# Fitting a nanobody to a bacterial Aha1-like protein

A methionine on a helix, met by a cluster of the binder's aromatic side chains, marked this binding site. It belonged to the target, an Activator of Hsp90 ATPase homolog 1-like family protein from Bacilli. The binder was a nanobody, mutated by a script, and each trial was built on and compared with the best design so far, the current lead. The structures and binding effects here, however plausible, were computed rather than measured.

Target sequence: MKHIKKEFLLNCKPEEAWQLVVDRNKYEKWAFAFQEGSTYTGDMGLNETISFADGSGDGLVSKVVVFDPEKEIKFSFLGEVTSGKYVEVPAFADMLEHYIFEPVGNQTKMFVDVAMDDEYYDMMNEMWDQAGIELIKLSN

Starting nanobody: EVQLVESGGGLVQPGRSLTLSCAASGFTYSAKHYGWYRQAPGKQRELVAAISTDETIYADSVKGRFTISRDNAKNSIYLQMNSLRPEDTALYYCAAFRKLSRKFYWGQGTQVTVSS

In silico complex, binder last:
Amino acid sequence: MKHIKKEFLLNCKPEEAWQLVVDRNKYEKWAFAFQEGSTYTGDMGLNETISFADGSGDGLVSKVVVFDPEKEIKFSFLGEVTSGKYVEVPAFADMLEHYIFEPVGNQTKMFVDVAMDDEYYDMMNEMWDQAGIELIKLSN
Amino acid sequence: EVQLVESGGGLVQPGRSLTLSCAASGFTYSAKHYGWYRQAPGKQRELVAAISTDETIYADSVKGRFTISRDNAKNSIYLQMNSLRPEDTALYYCAAFRKLSRKFYWGQGTQVTVSS
């Protein structure tokens, strides 16, 4: 398992940067870099279940395990949806997706740390670079 | 049901060219990210080239010789392979990756053999 680690300097304060993740409409404007149609259901909050999907009938189900508004959010994955049907996958608990927001003057440094199977690393790493471009655009 | 079907492989002499094709079907939305992977006997599968909407990446061993492209209207992905070398001999796979489902969709592969 490898970790994708990125830093993005966003041209907004942490409260606005935070909204790029926890506001579904804003999330969709940068998450399309992963796949057109990317979205989630559920309300972001500690211990809440968040279902990530892209319109294929497939997706991932997560639990928010760290939730510190405007500072930090972490997801642990519980399982997957295949053709609309949820299947619990206990091995996914190690698949953490972690965002940290650090103020830098009137800007925000967003750190991303995503655990990924080795085979997926190269393509997913490129997807996060593209997502970063979109995040920076939305922060202006 | 998602399907990826490769074609265009074959036996060629060193220095020659081949074009691989991949027809994709069964996606609700066109996949955003496609790649060509290859696996030589006794080796791990490796990324050859990947394409998104605006970006391409290439393995160092193929830069300047191979070009990945896509035709969204035909849901097709291509790999132009120029100046082929014996070390390019491998089974070549088309792949699509969807981050939010964390699924790789694979074709069956097409064999490329570069030999005198």

Numbering runs sequentially along each chain, without an antibody scheme. At the start, the nanobody's His33, Tyr37, Phe97 and Phe104 gathered around that methionine, target Met123. Of its binding loops, CDR1 lay along target Phe32 to Gly37, CDR2 touched target Glu126, and CDR3 stretched from the helix to the strands around target Leu60.

## Trial 1: threonine 53 to arginine

This CDR2 mutation ranked worse than the starting design. Thr53 had made no steady contact with the target, and the variant could not be placed reliably, so the contacts offered no explanation.

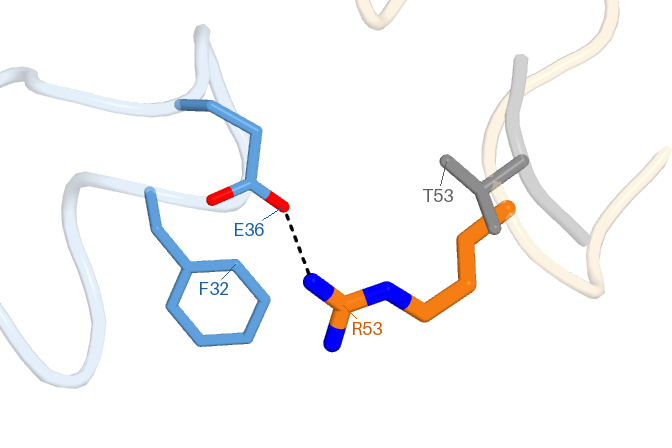
Threonine 53 to arginine near target Phe32 and Glu36, with the old side chain gray, the new one orange and target residues blue. Only one of the repeated predictions is pictured each time, with dashes for its possible hydrogen bonds; the discussion ignores those that don't recur across predictions.

## Trial 2: isoleucine 57 to valine, serine 101 to threonine, arginine 102 to leucine

Together these gave a predicted loss. In CDR2, Ile57 had touched target Glu126. In CDR3, Ser101 had rested against target Asp58, while Arg102 lay against target Leu60, Phe77 and Met95 and formed a salt bridge with target Glu97. No dependable complex emerged, and no single mutation could be blamed.

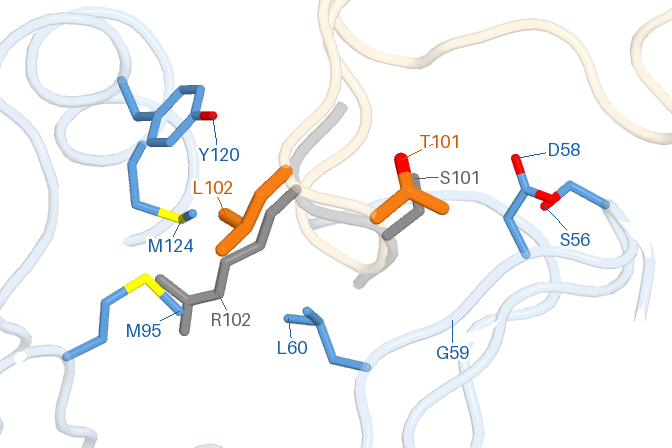
Arginine 102 to leucine and serine 101 to threonine, with target Asp58, Leu60, Met95 and Tyr120.

## Trial 3: glutamate 55 to isoleucine, leucine 100 to alanine, arginine 102 to leucine

This combination ranked better and became the current lead. In CDR2, Ile55 touched target Glu126 as the glutamate had, but without setting one negative charge beside another. In CDR3, Ala100 kept the backbone hydrogen bond to target Leu60, which needs no large side chain. Leu102 gave up the salt bridge to target Glu97 and settled among target Leu60, Met95 and Tyr120, largely nonpolar company that suits leucine.

Less repulsion and a better hydrophobic match were both plausible reasons, though the mutations' shares could not be separated.

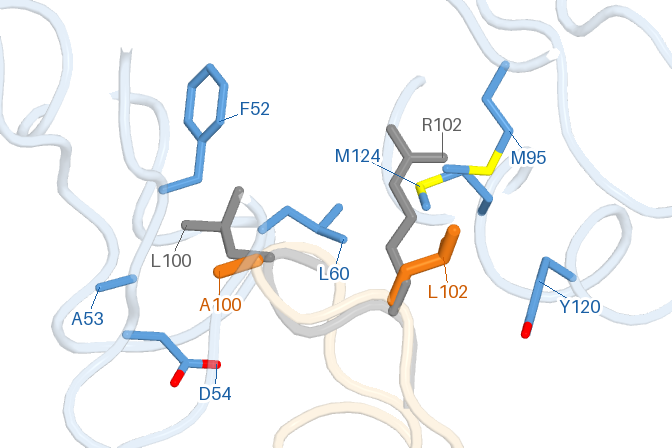
Leucine 100 to alanine and arginine 102 to leucine, with target Phe52, Ala53, Leu60, Met95 and Tyr120.

## Trial 4: isoleucine 57 to valine

Removing one carbon from this CDR2 side chain brought a large predicted gain, and the variant became the current lead. Val57 still touched target Glu126, so its own contacts explained little. Elsewhere, the nanobody's His33 lost a hydrogen bond to the backbone of target Phe34, gained one to target Glu126 and reached target Gln130. The smaller residue may have let the loops settle differently against the helix.

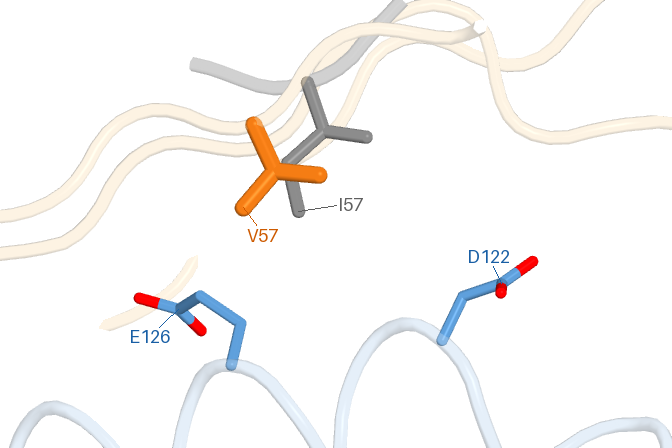
Isoleucine 57 to valine, with target Asp122 and Glu126.

## Trial 5: histidine 33 to valine, phenylalanine 97 to tryptophan, lysine 103 to arginine

These mutations were expected to reduce affinity sharply, and yielded no trustworthy structure. In CDR1, valine could not reproduce the hydrogen bonds from His33 to target Glu126 and the backbone of target Ala33. In CDR3, Phe97 had nestled among target Tyr120, Met123, Met124 and Met127, and Lys103 had paired with target Asp58. Arginine preserved that charge, making lost hydrogen bonds or the larger ring the likelier causes.

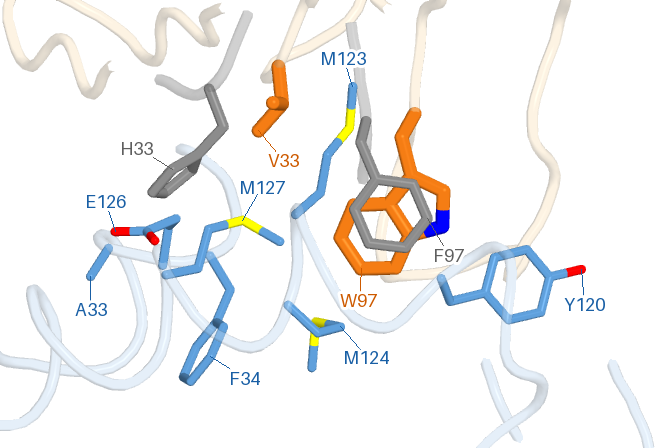
Phenylalanine 97 to tryptophan and histidine 33 to valine, with target Ala33, Met123, Glu126 and Met127.

## Trial 6: serine 52 to methionine, isoleucine 55 to proline, leucine 102 to phenylalanine

The variant ranked far worse than the current lead. In CDR2, Ser52 had hydrogen bonded to target Glu126 and Gln130, whereas methionine merely leaned on the glutamate. Ile55 had spread across target Glu126, Asp129, Gln130 and Ile133, but proline only grazed the helix. Phe102 remained against target Leu60 and Met95, suggesting that the trouble lay mainly in CDR2.

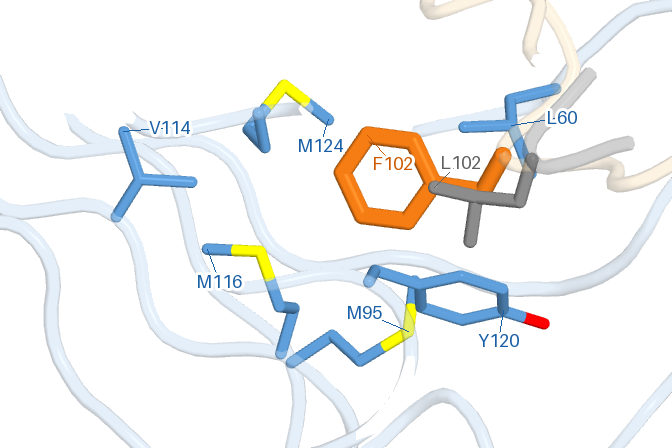
Leucine 102 to phenylalanine, with target Leu60, Met95, Met116, Tyr120 and Met124.

## Trial 7: threonine 53 to arginine, phenylalanine 97 to tryptophan, serine 101 to threonine

A large predicted loss followed. In the current lead, the backbone of Thr53 bonded to target Gln130, Phe97 sat on the helix's methionines, and Ser101 touched target Asp58. Every replacement added bulk, but without a reliable model, crowding remained a guess.

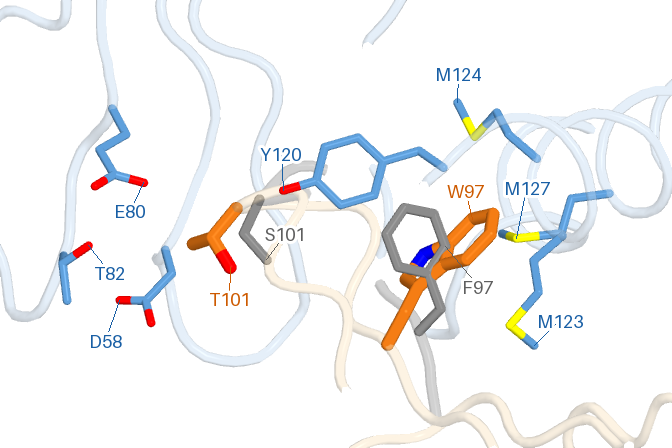
Phenylalanine 97 to tryptophan and serine 101 to threonine, with target Asp58, Tyr120, Met123 and Met127.

## Trial 8: histidine 33 to tyrosine, glycine 35 to serine, phenylalanine 97 to leucine

This set ranked worse. Tyr33 kept the hydrogen bond to the backbone of target Ala33 but lost histidine's links to target Glu126 and Gln130, and the nanobody's Ser52 lost its bonds to that pair too. Ser35, in CDR1, met target Met123 more fully than glycine had, while Leu97 no longer reached target Met124. The thinner polar network probably contributed.

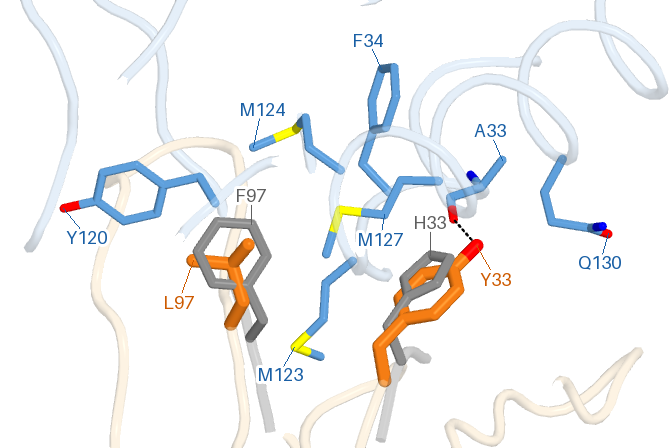
Histidine 33 to tyrosine and phenylalanine 97 to leucine, with target Ala33, Met124, Met127 and Gln130.

## Trial 9: lysine 32 to threonine, aspartate 54 to isoleucine, alanine 100 to arginine

The predicted loss was large. In CDR1, Lys32 had lain along target Phe32, Phe34 and Gln35, with a backbone hydrogen bond to the last; threonine only touched the glutamine. In CDR2, Ile54 lost the aspartate's hydrogen bonds to target Gln130. Arg100 added a hydrogen bond to target Tyr27 and kept the backbone pairing with target Leu60, but any benefit was apparently outweighed.

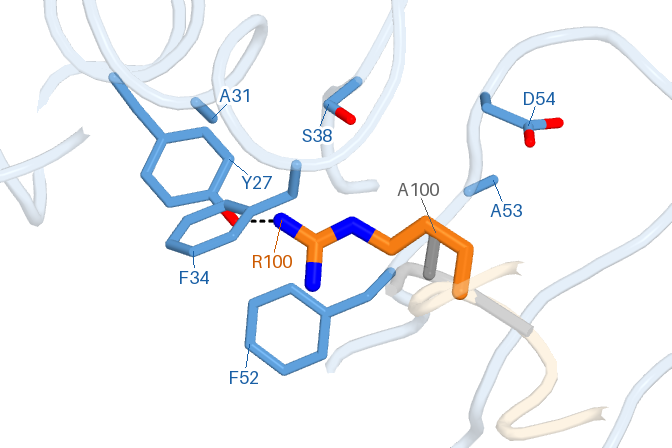
Alanine 100 to arginine, with target Tyr27, Phe52, Ala53 and Asp54.

## Trial 10: serine 101 to threonine

Alone, this CDR3 mutation was expected to reduce affinity. Thr101 touched target Asp58 just as serine had. Farther away, the nanobody's Lys32 lost its contact with target Phe34 and its backbone bond to target Gln35, so the added methyl group may have nudged the whole binder. It might also have hurt in trial 2, whose other mutations both ended up in the current lead.

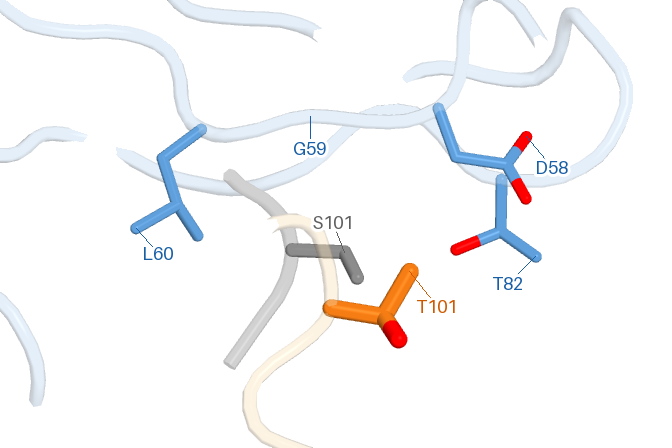
Serine 101 to threonine, with target Asp58, Gly59, Leu60 and Thr82.

## Trial 11: phenylalanine 97 to tryptophan

Tryptophan by itself ranked far worse. Phenylalanine had fitted against target Tyr120, Met123, Met124 and Met127, while the variant found no convincing placement. Methionines generally welcome aromatic rings, so size or shape was the likely problem. This mutation could have been enough to account for trials 5 and 7.

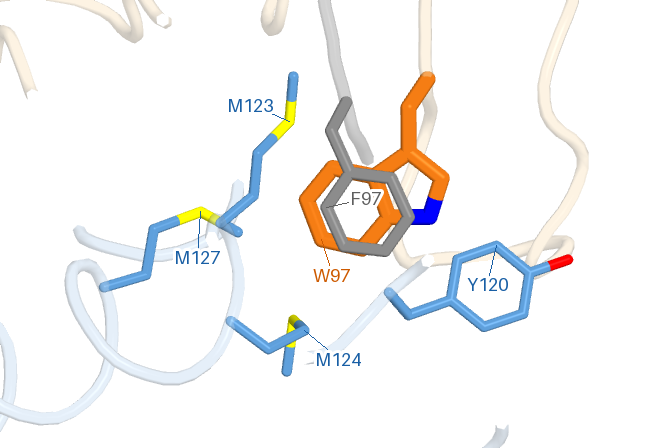
Phenylalanine 97 to tryptophan, with target Tyr120, Met123, Met124 and Met127.

## Trial 12: lysine 99 to valine

Shortening this CDR3 residue produced a large predicted loss. Lys99 had done double duty, laying its hydrocarbon stem against target Phe34, Met124, Met127 and Trp128 while its charged tip paired with target Glu97. The variant's binding geometry was uncertain, but valine presumably lacked both the reach and the charge needed.

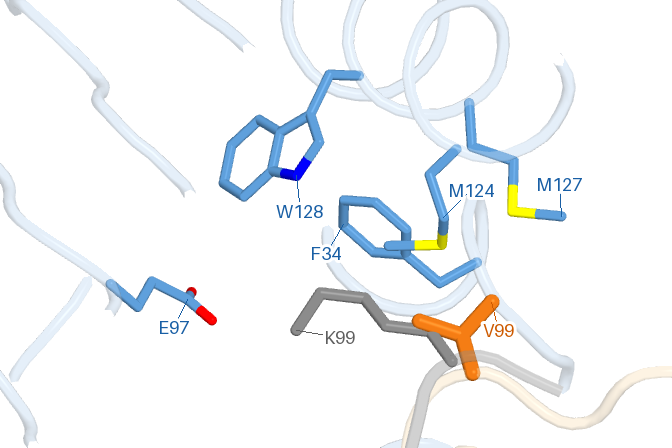
Lysine 99 to valine, with target Phe34, Glu97, Met124, Met127 and Trp128.

## Trial 13: serine 52 to histidine

This CDR2 mutation was expected to reduce affinity greatly. Serine's small hydroxyl had bonded to target Glu126 and Gln130. Histidine can also form hydrogen bonds, but its ring may have been too bulky so near the helix, as methionine may have been in trial 6. No firm structure was available to check this.

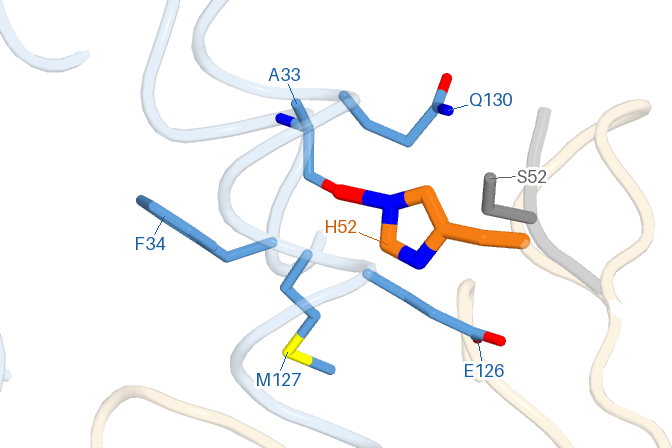
Serine 52 to histidine, with target Glu126, Met127 and Gln130.

## Trial 14: threonine 53 to arginine

Tried alone again, now on the current lead, this mutation ranked far worse and left the complex unresolved. Thr53 had bonded to target Gln130 through its backbone, which arginine could in principle also do. The contacts therefore did not explain the result, although an altered CDR2 shape would fit trials 1 and 7 as well.

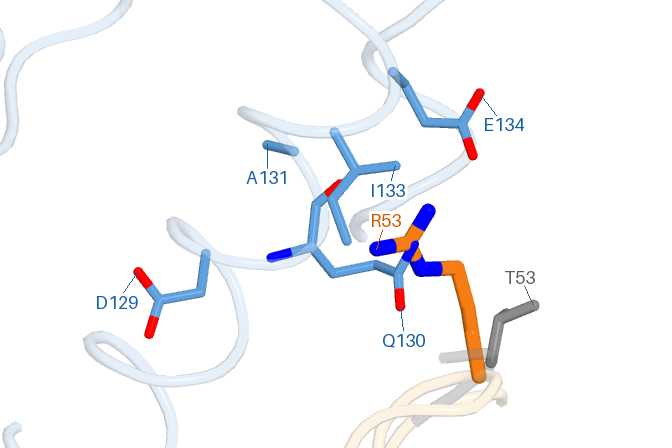
Threonine 53 to arginine, laid onto the earlier design's pose, with target Asp129, Gln130, Ile133 and Glu134.

## Trial 15: isoleucine 55 to glutamine, lysine 99 to tryptophan, alanine 100 to lysine

The outcome was a large predicted loss, with no credible arrangement of the two proteins. Ile55 had covered part of the target helix, and Ala100 had sat beside target Ala53 and Asp54. Tryptophan could not replace the salt bridge from Lys99 to target Glu97, making it a reasonable suspect after trial 12, though its effect was not isolated.

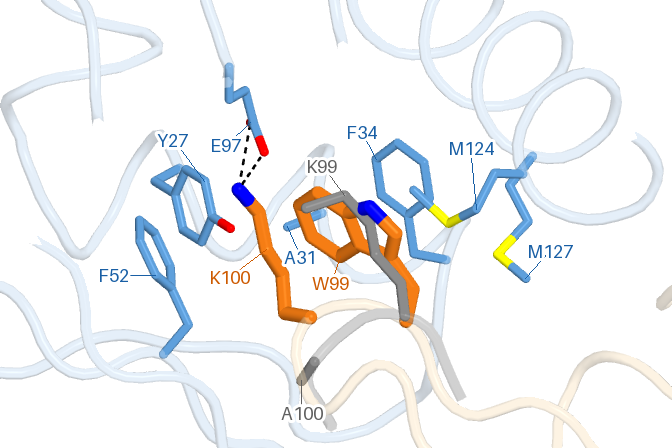
Lysine 99 to tryptophan and alanine 100 to lysine, with target Tyr27, Phe34, Phe52 and Glu97.

## Trial 16: tyrosine 29 to asparagine, lysine 32 to leucine, valine 57 to aspartate

Against the current lead, this variant ranked worse. In CDR1, Asn29 kept tyrosine's contact with target Glu36 and added hydrogen bonds to that residue's backbone and to target Gln35. However, Leu32 lost lysine's backbone bond and its contacts with target Phe32 and Phe34. Asp57 made no lasting contact, perhaps repelled by target Glu126, where valine had rested.

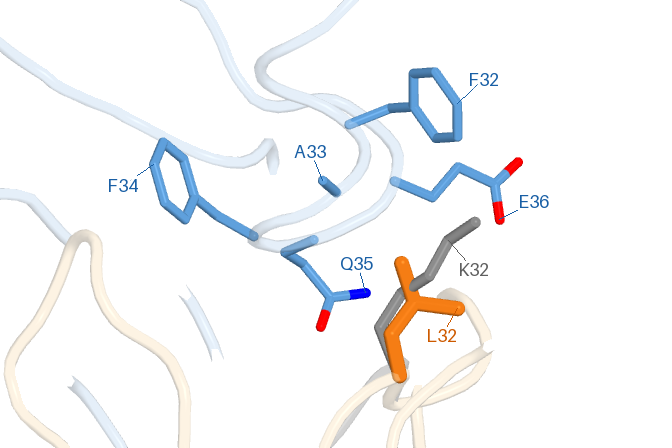
Lysine 32 to leucine, with target Phe32, Phe34, Gln35 and Glu36.

## Trial 17: lysine 32 to methionine, phenylalanine 97 to leucine, lysine 103 to glycine

These mutations were expected to reduce affinity substantially. Met32 retained much of lysine's role, including the backbone bond to target Gln35. Leu97, however, lost target Tyr120 and Met123, and Gly103 gave up the salt bridge to target Asp58. The nanobody shifted, and its His33 and Ser52 lost their hydrogen bonds to target Glu126, possibly because CDR3 was less well anchored.

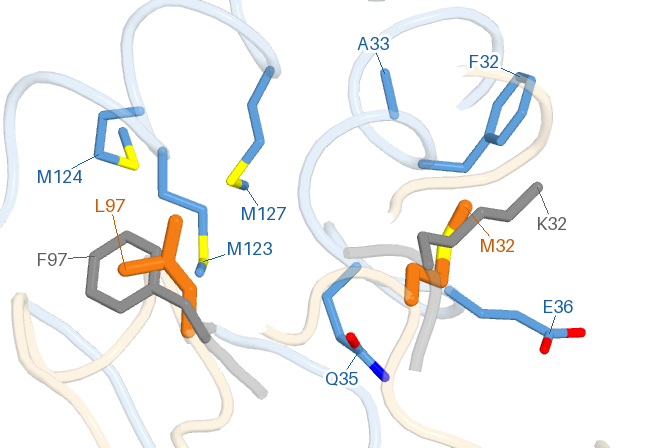
Lysine 32 to methionine and phenylalanine 97 to leucine, with target Phe32, Gln35, Met123, Met124 and Met127.

## The best design

The design from trial 4 finished on top, ranking far better than the start, with a confidently predicted interface. It carried glutamate 55 to isoleucine, isoleucine 57 to valine, leucine 100 to alanine and arginine 102 to leucine.

Final nanobody: EVQLVESGGGLVQPGRSLTLSCAASGFTYSAKHYGWYRQAPGKQRELVAAISTDITVYADSVKGRFTISRDNAKNSIYLQMNSLRPEDTALYYCAAFRKASLKFYWGQGTQVTVSS

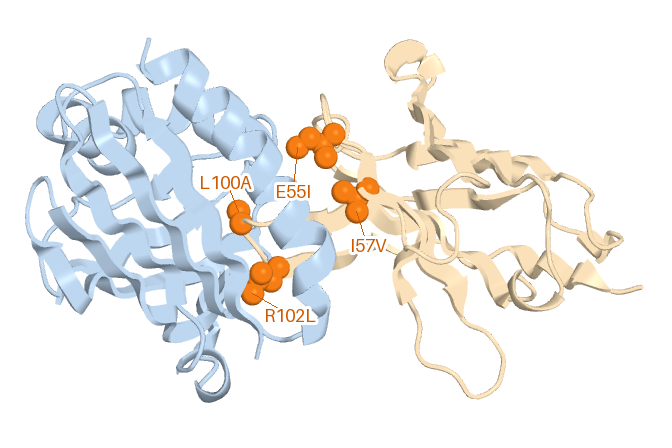
The final complex, with the target pale blue, the nanobody pale orange and side chains that differ from the start as orange spheres.

## What this target wants from a binder

In CDR3, the predictions favored phenylalanine at 97 against the methionine-rich helix, and lysine at 99 reaching across nonpolar residues to target Glu97. Serine was preferred to threonine at 101. Alanine at 100, leucine at 102 and a lysine at 103 facing target Asp58 completed the loop, though none was tested alone.

Around target Glu126 and Gln130, they favored compact hydrogen-bonding residues, the nanobody's Ser52 and Thr53 and, less certainly, its His33 and Asp54. Beside these belonged uncharged, nonpolar side chains: valine at 57 and probably isoleucine at 55. In CDR1, the long Lys32 appeared to suit the target's phenylalanines.

The predictions argued against extra bulk at binder positions 52, 53, 97 and 101, against a short, uncharged residue at 99 and, more tentatively, against acidic residues facing target Glu126. Variants that added hydrogen bonds while giving up established contacts still ranked worse.